The target is the protein component of ribonuclease P from Rhodospirillales, or possibly one domain of it. Ribonuclease P is the enzyme that trims the 5′ leader from precursor tRNAs.

Target sequence: MAAAIPRLKRRPEFLRVAGAKRKWVAPGLILQARRHGSGDRRRGGIHEETTSIRVGFTVSRKVGNAVERNRVRRRLRAAVGKVMPVHAKEGHDFVIIGRNATLRRPFAVLMKDLETALKRLHAYIELKQQ

The binder is an antibody Fv with a heavy chain (HC) and a light chain (LC), starting from: VH: DVQLQESGPGLVKPSQSLSLTCSVTGYSIAERSKWNWIRQFPGNKLEWMGYIYLLGAISYNPSLKNRVSITRDTSKNQFFLKLNSVTAEDTARYYCTRGGMGPQYWGQGTLVTVSA VL: DIVMTQSQKFMSTSVGDRVSITCKASQNVDDYLAWYQQKPGQSPKLLIYSASNRRTGVPDRFTGSGSGTDFTLTINNMKSEDLADYFCQQAEYTPYTFGAGTKLELK

Structure prediction before any mutation:
């Protein structure tokens, strides 16, 4: 069983990712990315060999009511869980931002949105499954 | 904490296959990490051979011309190297390692000599 | 393949000196560059990853710098236990590749 991807939980972590100004807007989600810097490593061992990426999720009130926002979070977590462990490039923090379309977008297409976003941000790893 | 140990025959005849096992303790190989094989030739040259990653995804050094296979057994917490059609040029110390942005955990290495 | 060049195969030094070891990549590897120390009979030990990040437990006299193609490992206040071989390695593109190494020796 694959290990869970570590989460961004604190506002400064989200702000640092946004401040890198690397983002891609896909129909079903927005992906932001930031390369880790020297200052990141001391807190929680983020740059230690055991953890090479972290993810945060943002779903604003504009996406919908509390039930709809929770569904968006669940769909984004599921897509991240299938795509990021294999394809996300090491040494990055990511923030995945929910959109209104996240609710209705077919799940397979949502995953392709995430893969495309990783490629466009130069954070995608091509690997062969054996 | 995390420890890696290589094992396998130290002597292999030319044209046969080299098979090594890396036994891992203190960390599950099913966790999100890259598990590499790296060899060091006489004269200290280091060569990355390949890794196995989450869900069994693999990457191999093309210089090995498809002679290399890396597999794993998560129930035994082991991963394996097979190198086919060996020659004397494959004589080296073979290391198993953990890490992707620079392996930070290395086994002690095992010397494999290819000789008639 | 990306060729990693350590132009200095040997460097003579004294305890207390500042030592700089260079590594040049044949193409841009961003900051995906690691430095290793290896002493006789031992496995390589990771010192620096991502060009400038010290591994936990590595003394702060070791610093890494550079990005793109030109990288430097600097040892401030060199100590006798720092006499070893030093290798750079790029981790941007598979196959990952290593420099040929630089050996630090006493004068």
């Amino acid at each position: 069983m694959a290990a869970a991807i570590p989460r961004l939980k604190r506002r400064p972590e989200f702000l640092r990712v946004a401040g890198a100004k690397r983002k891609w807007v896909a129909p079903g989600l927005i992906l932001q990315a930031r390369r880790h810097g020297s200052g990141d490593r001391r807190r929680g061992g983020i740059h230690e060999e055991t953890t090479s990426i972290r993810v945060g999720f943002t779903v604003s009130r504009k996406v919908g009511n509390a039930v709809e926002r929770n569904r968006v979070r669940r769909r984004l977590r599921a897509a991240v869980g299938k795509v990021m462990p294999v394809h996300a490039k090491e040494g990055h923090d990511f923030v995945i931002i929910g959109r209104n379309a996240t609710l209705r977008r077919p799940f397979a297409v949502l995953m392709k949105d995430l893969e495309t976003a990783l490629k466009r941000l130069h954070a995608y790893i091509e690997l062969k499954q054996q | 904490d995390v420890q890696l140990q290589e094992s396998g025959p130290g002597l292999v005849k030319p044209s046969q296959s080299l098979s090594l096992t890396c036994s891992v303790t203190g960390y599950s190989i099913a966790e999100r990490s890259k598990w590499n094989w790296i060899r060091q030739f006489p004269g200290n040259k280091l060569e990355w051979m390949g890794y196995i990653y989450l869900l069994g995804a693999i990457s191999y050094n093309p210089s090995l011309k498809n002679r290399v296979s890396i597999t794993r057994d998560t129930s035994k917490n082991q991963f394996f190297l097979k190198l086919n059609s060996v020659t004397a040029e494959d004589t080296a110390r073979y290391y198993c390692t953990r890490g992707g942005m620079g392996p930070q955990y290395w086994g002690q290495g095992t010397l494999v000599t290819v000789s008639a | 393949d990306i060729v990693m060049t350590q132009s200095q195969k040997f460097m003579s030094t004294s305890v207390g000196d500042r030592v700089s070891i260079t590594c040049k990549a044949s193409q841009n590897v961003d900051d995906y560059l690691a430095w290793y120390q290896q002493k006789p009979g031992q496995s390589p030990k990771l010192l620096i990853y991502s060009a400038s990040n010290r591994r936990t437990g590595v003394p702060d006299r070791f610093t890494g710098s550079g990005s793109g193609t030109d990288f430097t490992l600097t040892i401030n206040n060199m100590k006798s236990e720092d006499l070893a071989d030093y290798f750079c390695q790029q981790a941007e593109y598979t196959p990952y590749t290593f420099g040929a190494g630089t050996k630090l020796e006493l004068k």

The site spans parts of three target segments, Arg35 to Ile53, Met84 to His92, and His122 to Gln130, and consists mostly of loops. Numbering runs sequentially along each chain, not by an antibody scheme. Binder residues are marked HC or LC, and unmarked residues belong to the target.

All structures and binding changes here come from a model's assessment of each variant, not from measurement. Each mutant is compared with the parent, meaning the best design so far. The starting Fv cannot be placed reliably on the target.

The first mutant combines HC p.Lys34Arg in CDR-H1 with HC p.Tyr105Pro in CDR-H3. Neither original residue has assignable contacts. Following these replacements, the complex shows impaired predicted binding, and the parent stays. The mutant's placement is also uncertain, so contacts cannot explain the result.

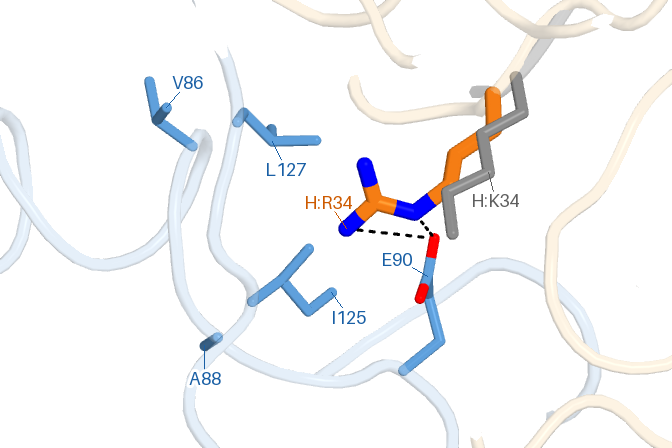
HC p.Lys34Arg near Val86, Ala88, Glu90, Ile125 and Leu127, with the old side chain gray, the new one orange and target residues blue. The close-ups each come from a single predicted structure, whose polar contacts are dashed; the text goes by what most predictions agree on, which may be fewer bonds.

HC p.Gly100His adds a ring to CDR-H3, and LC p.Ser52Leu adds a hydrophobic side chain to CDR-L2, both at positions without known partners. Swap these in and the Fv ends up a weaker binder in the model. There is still no dependable pose to interpret, and the pair is dropped.

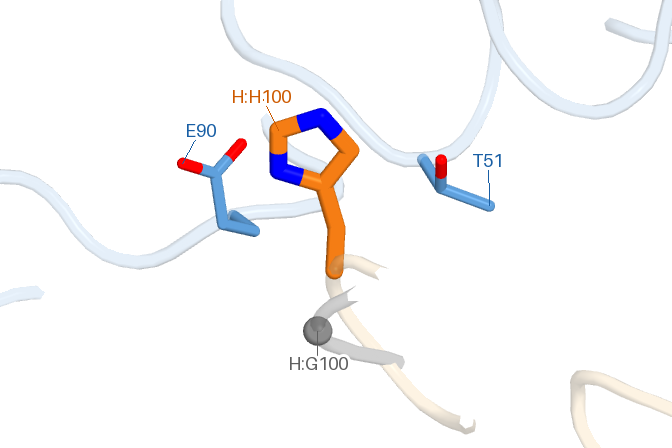
HC p.Gly100His beside Thr51 and Glu90.

HC p.Arg32His in CDR-H1 and HC p.Leu54Phe in CDR-H2 introduce aromatic rings where the parent's contacts are undefined. Applied together, they yield a looser predicted binder and are not kept. The docking remains too uncertain to suggest why.

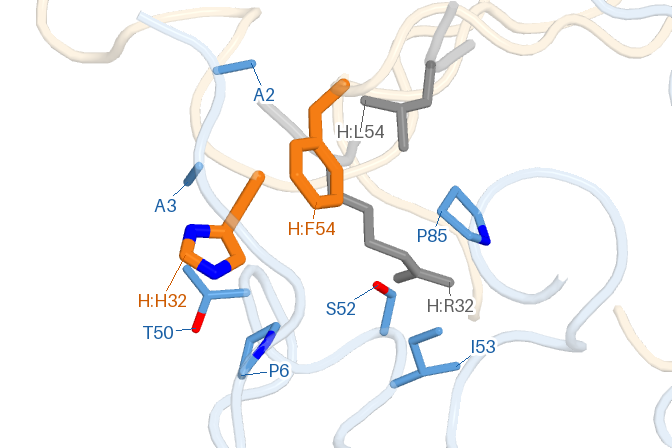
HC p.Arg32His and HC p.Leu54Phe with Pro6, Thr50, Ser52, Ile53 and Pro85.

HC p.Tyr27Trp in CDR-H1 and LC p.Tyr32Trp in CDR-L1 enlarge two tyrosines whose partners are likewise unknown. In a word, the prediction is worse. The larger rings bring no settled pose, and the parent is retained.

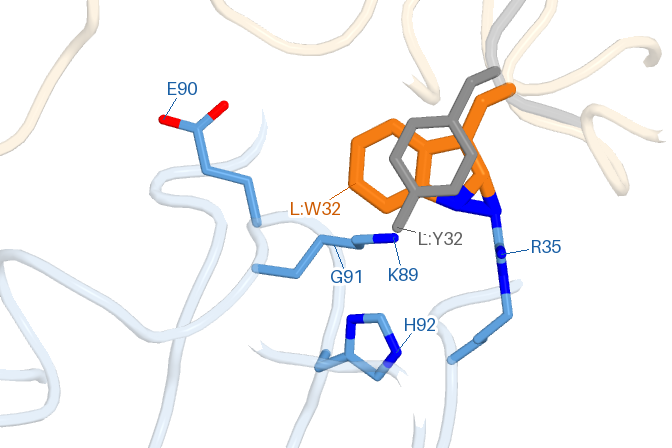
LC p.Tyr32Trp near Arg35, Lys89, Glu90, Gly91 and His92.

HC p.Gly56Leu in CDR-H2 comes with LC p.Asn53His in CDR-L2, again without trustworthy contacts for the old residues. This set underperforms the parent in computed binding. Its unresolved placement offers no explanation, and it is set aside.

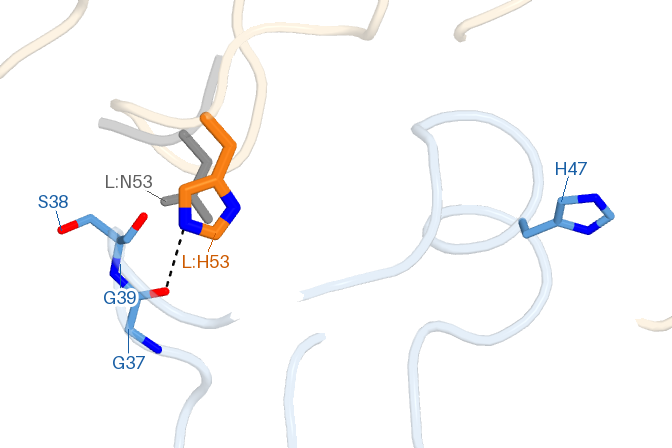
LC p.Asn53His with Gly37, Ser38, Gly39 and His47.

LC p.Asp30Tyr in CDR-L1 and LC p.Glu92Asp in CDR-L3 replace two acidic residues with no established partners. Following this change, the complex shows greatly improved predicted binding, and the mutant becomes the parent. A defined pose emerges, with LC Tyr30 resting against His122. LC Asp92 forms a salt bridge and a backbone hydrogen bond with Lys89, and both packs against and hydrogen-bonds to His122. An aromatic ring and a short carboxylate plausibly complement this histidine and lysine, though their separate contributions are unknown.

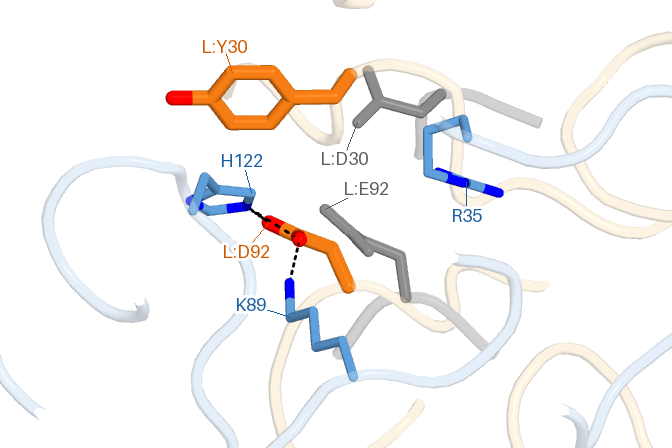
LC p.Glu92Asp and LC p.Asp30Tyr with Arg35, Lys89 and His122.

The next mutant carries HC p.Tyr53Phe and HC p.Met101Leu. In CDR-H2, HC Tyr53 hydrogen-bonds to the Pro85 backbone and lies against Val86 and Leu127. In CDR-H3, HC Met101 touches Thr50, Glu90 and Gly91 and shares a main-chain hydrogen bond with Thr50. Swap in both and the Fv ends up a stronger predicted binder, so both carry forward. HC Phe53 gives up the hydrogen bond but adds Ile125 to its packing partners. HC Leu101 keeps the old contacts except Gly91, and LC Asn53 gains a hydrogen bond to the His36 backbone. A ring without a hydroxyl may suit the hydrophobic Val86, Ile125 and Leu127 patch better, but either replacement could be responsible.

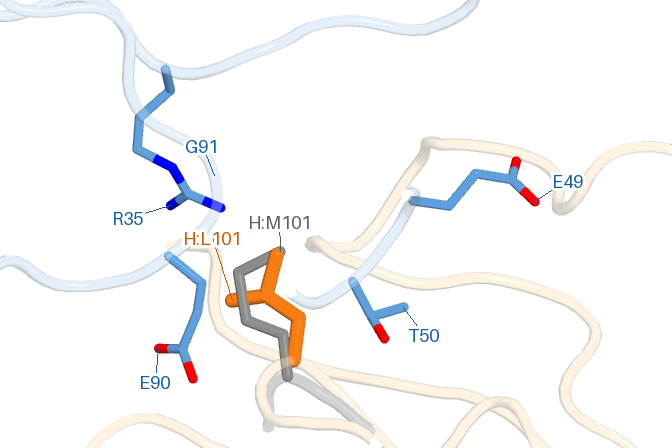
HC p.Met101Leu among Arg35, Glu49, Thr50, Glu90 and Gly91.

HC p.Ser33Thr alters a CDR-H1 residue that only grazes Thr51, while LC p.Tyr32Leu removes a ring lying against Arg35 and Lys89. Applied to the parent, they yield a much looser binder in the model and are discarded. HC Thr33 now packs against Thr51, and HC Ile58 against Lys128, but LC Leu32 retains only Arg35. Hydrogen bonds from HC Arg32 to the Thr51 backbone and from LC Ser50 to Arg35 disappear, as does HC Leu55's contact with Val86. Tyrosine may fit particularly well between the two basic side chains, although neither leucine nor the earlier tryptophan is tested alone.

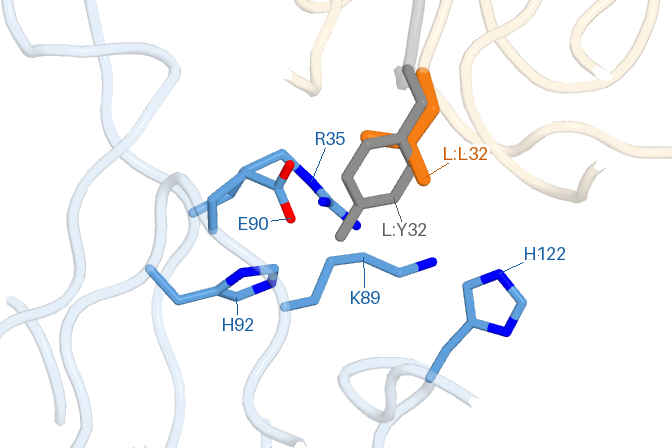
LC p.Tyr32Leu with Arg35, Lys89, Glu90, His92 and His122.

HC p.Gly100Phe is paired with LC p.Tyr30Gln. The glycine brushes Thr50, Thr51 and Glu90, and the tyrosine rests on His122. The computed verdict is worse, so the parent stands. The pose shifts, with HC Phe100 meeting Ser52 and Glu90 and LC Gln30 only skimming Lys89. LC Tyr32 gains hydrogen bonds to His92 and the Glu90 backbone, but HC Arg32 loses its Thr51 bond, HC Lys34 its Glu90 packing and HC Leu101 its Thr50 packing. Crowding in CDR-H3 and loss of the ring on His122 are both plausible causes.

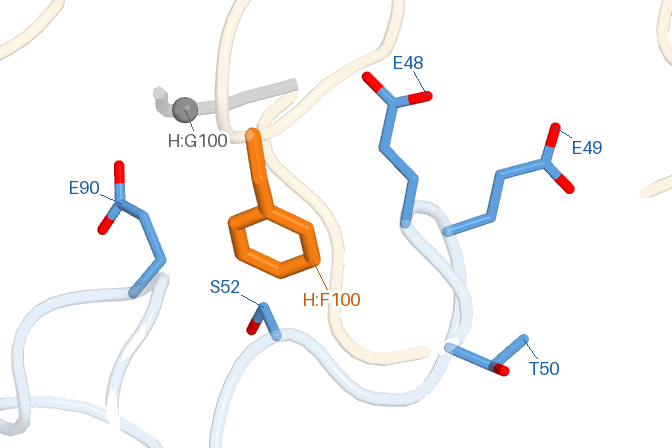
HC p.Gly100Phe with Glu48, Glu49, Thr50, Ser52 and Glu90.

LC p.Asp31Lys in CDR-L1 and LC p.Ser50Tyr in CDR-L2 change two partners of Arg35, which the aspartate holds by a salt bridge and the serine by a hydrogen bond. This set falls far below the parent in predicted binding and is not adopted. LC Lys31 makes only glancing contact with His36 and Ser38, while LC Tyr50 packs against His36 and bonds to its backbone. LC Tyr30 picks up Arg35, but LC Tyr32 loses it, LC Tyr49 leaves Thr50, and LC Asn53 loses its His36 bond. Charge reversal and added bulk probably disrupt the arrangement around the arginine.

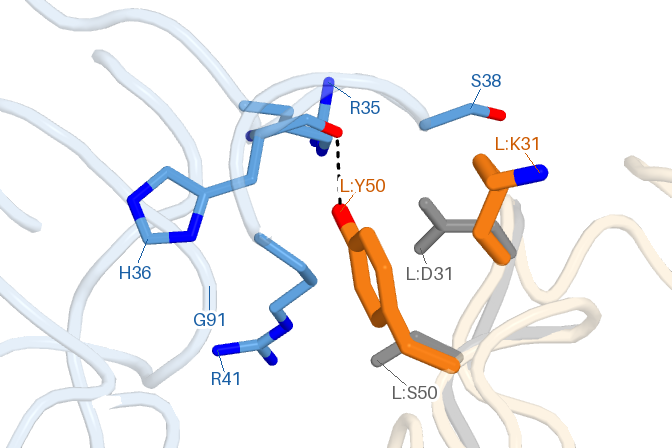
LC p.Ser50Tyr and LC p.Asp31Lys, with the old binder laid onto the new pose, near Arg35, His36, Ser38, Arg41 and Gly91.

HC p.Tyr105Phe changes a residue with no persistent target contact, and LC p.Arg55Ser shortens a CDR-L2 residue that just reaches Glu49. Following these replacements, the complex shows essentially unchanged predicted binding, and the parent is kept. HC Phe105 grazes His47, and LC Ser55 hydrogen-bonds to Glu49. Both positions seem peripheral, and the new bond brings no evident net gain.

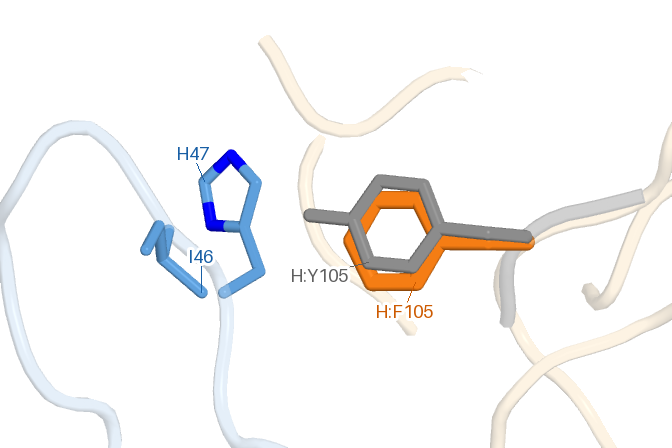
HC p.Tyr105Phe beside Ile46 and His47.

HC p.Lys34His replaces a lysine that packs against Glu90 and forms a salt bridge with it. HC p.Leu55Val trims a CDR-H2 leucine touching Val86. Swap these in and the Fv ends up a far weaker predicted binder, leaving the parent in place. HC His34 still touches Glu90 but lacks the salt bridge, and HC Val55 has no lasting contact. HC Arg32 trades its Thr51 bond for a bond to the Met84 backbone and a salt bridge with Glu90. Lysine's particular reach and charge may matter, since the earlier arginine mutant also scores lower, but the lost Val86 packing could contribute too.

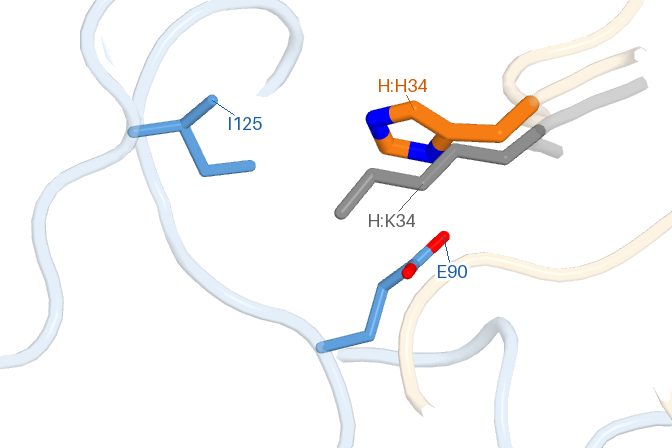
HC p.Lys34His with Glu90 and Ile125.

HC p.Gly100Leu and LC p.Tyr30Lys revisit the glycine near Thr50, Thr51 and Glu90 and the tyrosine on His122. Together they yield a looser modelled binder and are not retained. The pose moves: HC Leu100 packs against Glu49 and Glu90 and makes a backbone hydrogen bond to Glu49, while LC Lys30 lies against Arg35. HC Arg98 gains a salt bridge with Glu49, but HC Arg32, HC Lys34 and HC Leu101 lose the same contacts as with phenylalanine at HC 100. This repetition suggests little room for a side chain there, though both mutants also remove LC Tyr30.

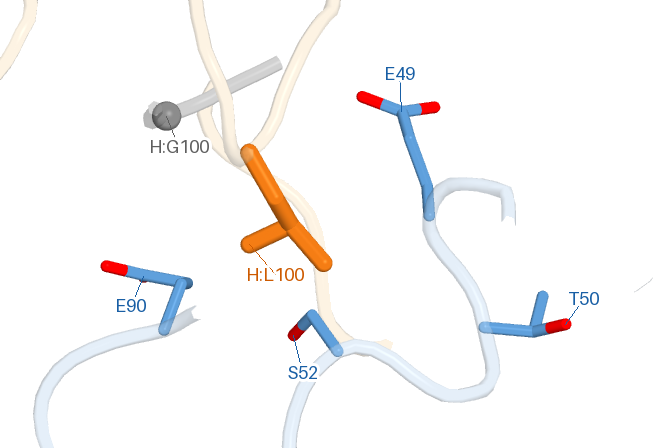
HC p.Gly100Leu with Glu49, Thr50, Ser52 and Glu90.

HC p.Ala57Leu and HC p.Ile58Thr are neighbors in CDR-H2. The alanine touches Leu127, while the isoleucine packs against Gln130 and shares a main-chain hydrogen bond with Lys128. In a word, predicted binding is better, and this mutant becomes the parent. HC Leu57 spans Val86, Leu127 and Gln129, whereas HC Thr58 only brushes Leu127, Lys128 and Gln130. HC Leu55 leaves Val86, and LC Tyr32 gains contact with His122. Fuller coverage of the hydrophobic patch may outweigh the lost bond, though neither replacement is isolated.

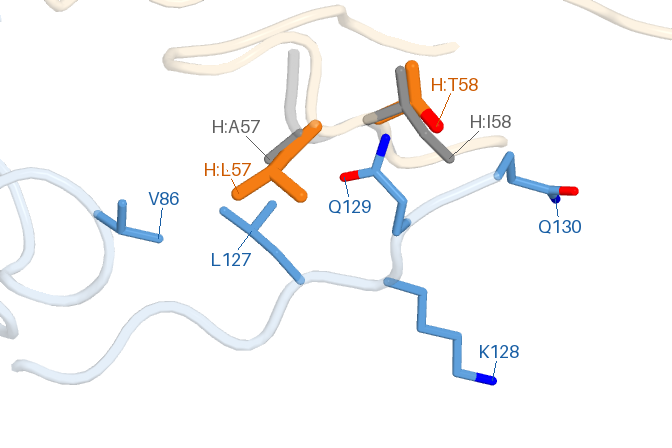
HC p.Ala57Leu and HC p.Ile58Thr with Val86, Leu127, Lys128, Gln129 and Gln130.

The best design overall carries LC p.Asp30Tyr, LC p.Glu92Asp, HC p.Tyr53Phe, HC p.Met101Leu, HC p.Ala57Leu and HC p.Ile58Thr. Its predicted binding is far better than that of the starting Fv, with moderate confidence in the interface.

Final sequence: VH: DVQLQESGPGLVKPSQSLSLTCSVTGYSIAERSKWNWIRQFPGNKLEWMGYIFLLGLTSYNPSLKNRVSITRDTSKNQFFLKLNSVTAEDTARYYCTRGGLGPQYWGQGTLVTVSA VL: DIVMTQSQKFMSTSVGDRVSITCKASQNVYDYLAWYQQKPGQSPKLLIYSASNRRTGVPDRFTGSGSGTDFTLTINNMKSEDLADYFCQQADYTPYTFGAGTKLELK

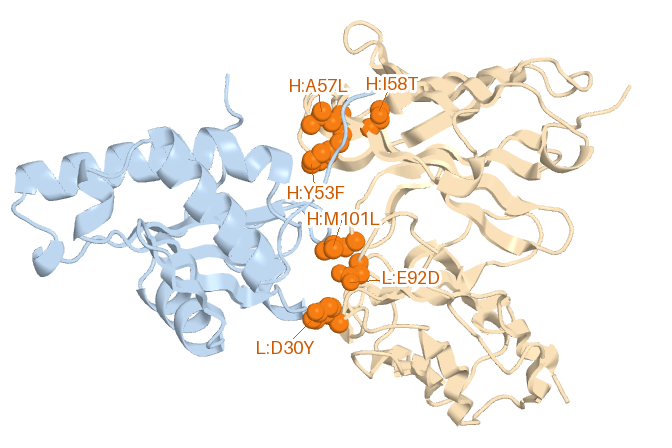
The whole final complex, with the target pale blue, the binder pale orange and side chains that differ from the start as orange spheres.

Against this target, the predictions favor nonpolar or aromatic side chains over Pro85, Val86, Ile125 and Leu127, supplied by HC Tyr51, HC Phe53, HC Leu54 and HC Leu57. Around Arg35, Lys89 and His122 they favor short acids and tyrosine rings: LC Asp31 and the small LC Ser50 for Arg35, LC Asp92 for Lys89 and His122, LC Tyr30 on His122, and LC Tyr32 across all three.

The target's glutamates take basic partners, with HC Lys34 at Glu90 and HC Arg98 at Glu48. HC Arg32 bonds to the backbone of Thr51, Pro85 and Ala88, and HC Leu101 covers Thr50 and Glu90. Polar CDR-L2 residues, including LC Asn53 and LC Thr56, add hydrogen bonds along His36, Ser38, Arg41 and Glu49.

The models disfavor mutants that add bulk at HC 100, replace LC Tyr30, LC Tyr32 or HC Lys34, or put positive charge and bulk where the light chain meets Arg35. Because every replacement is tested in a pair, these single-position preferences remain inferences.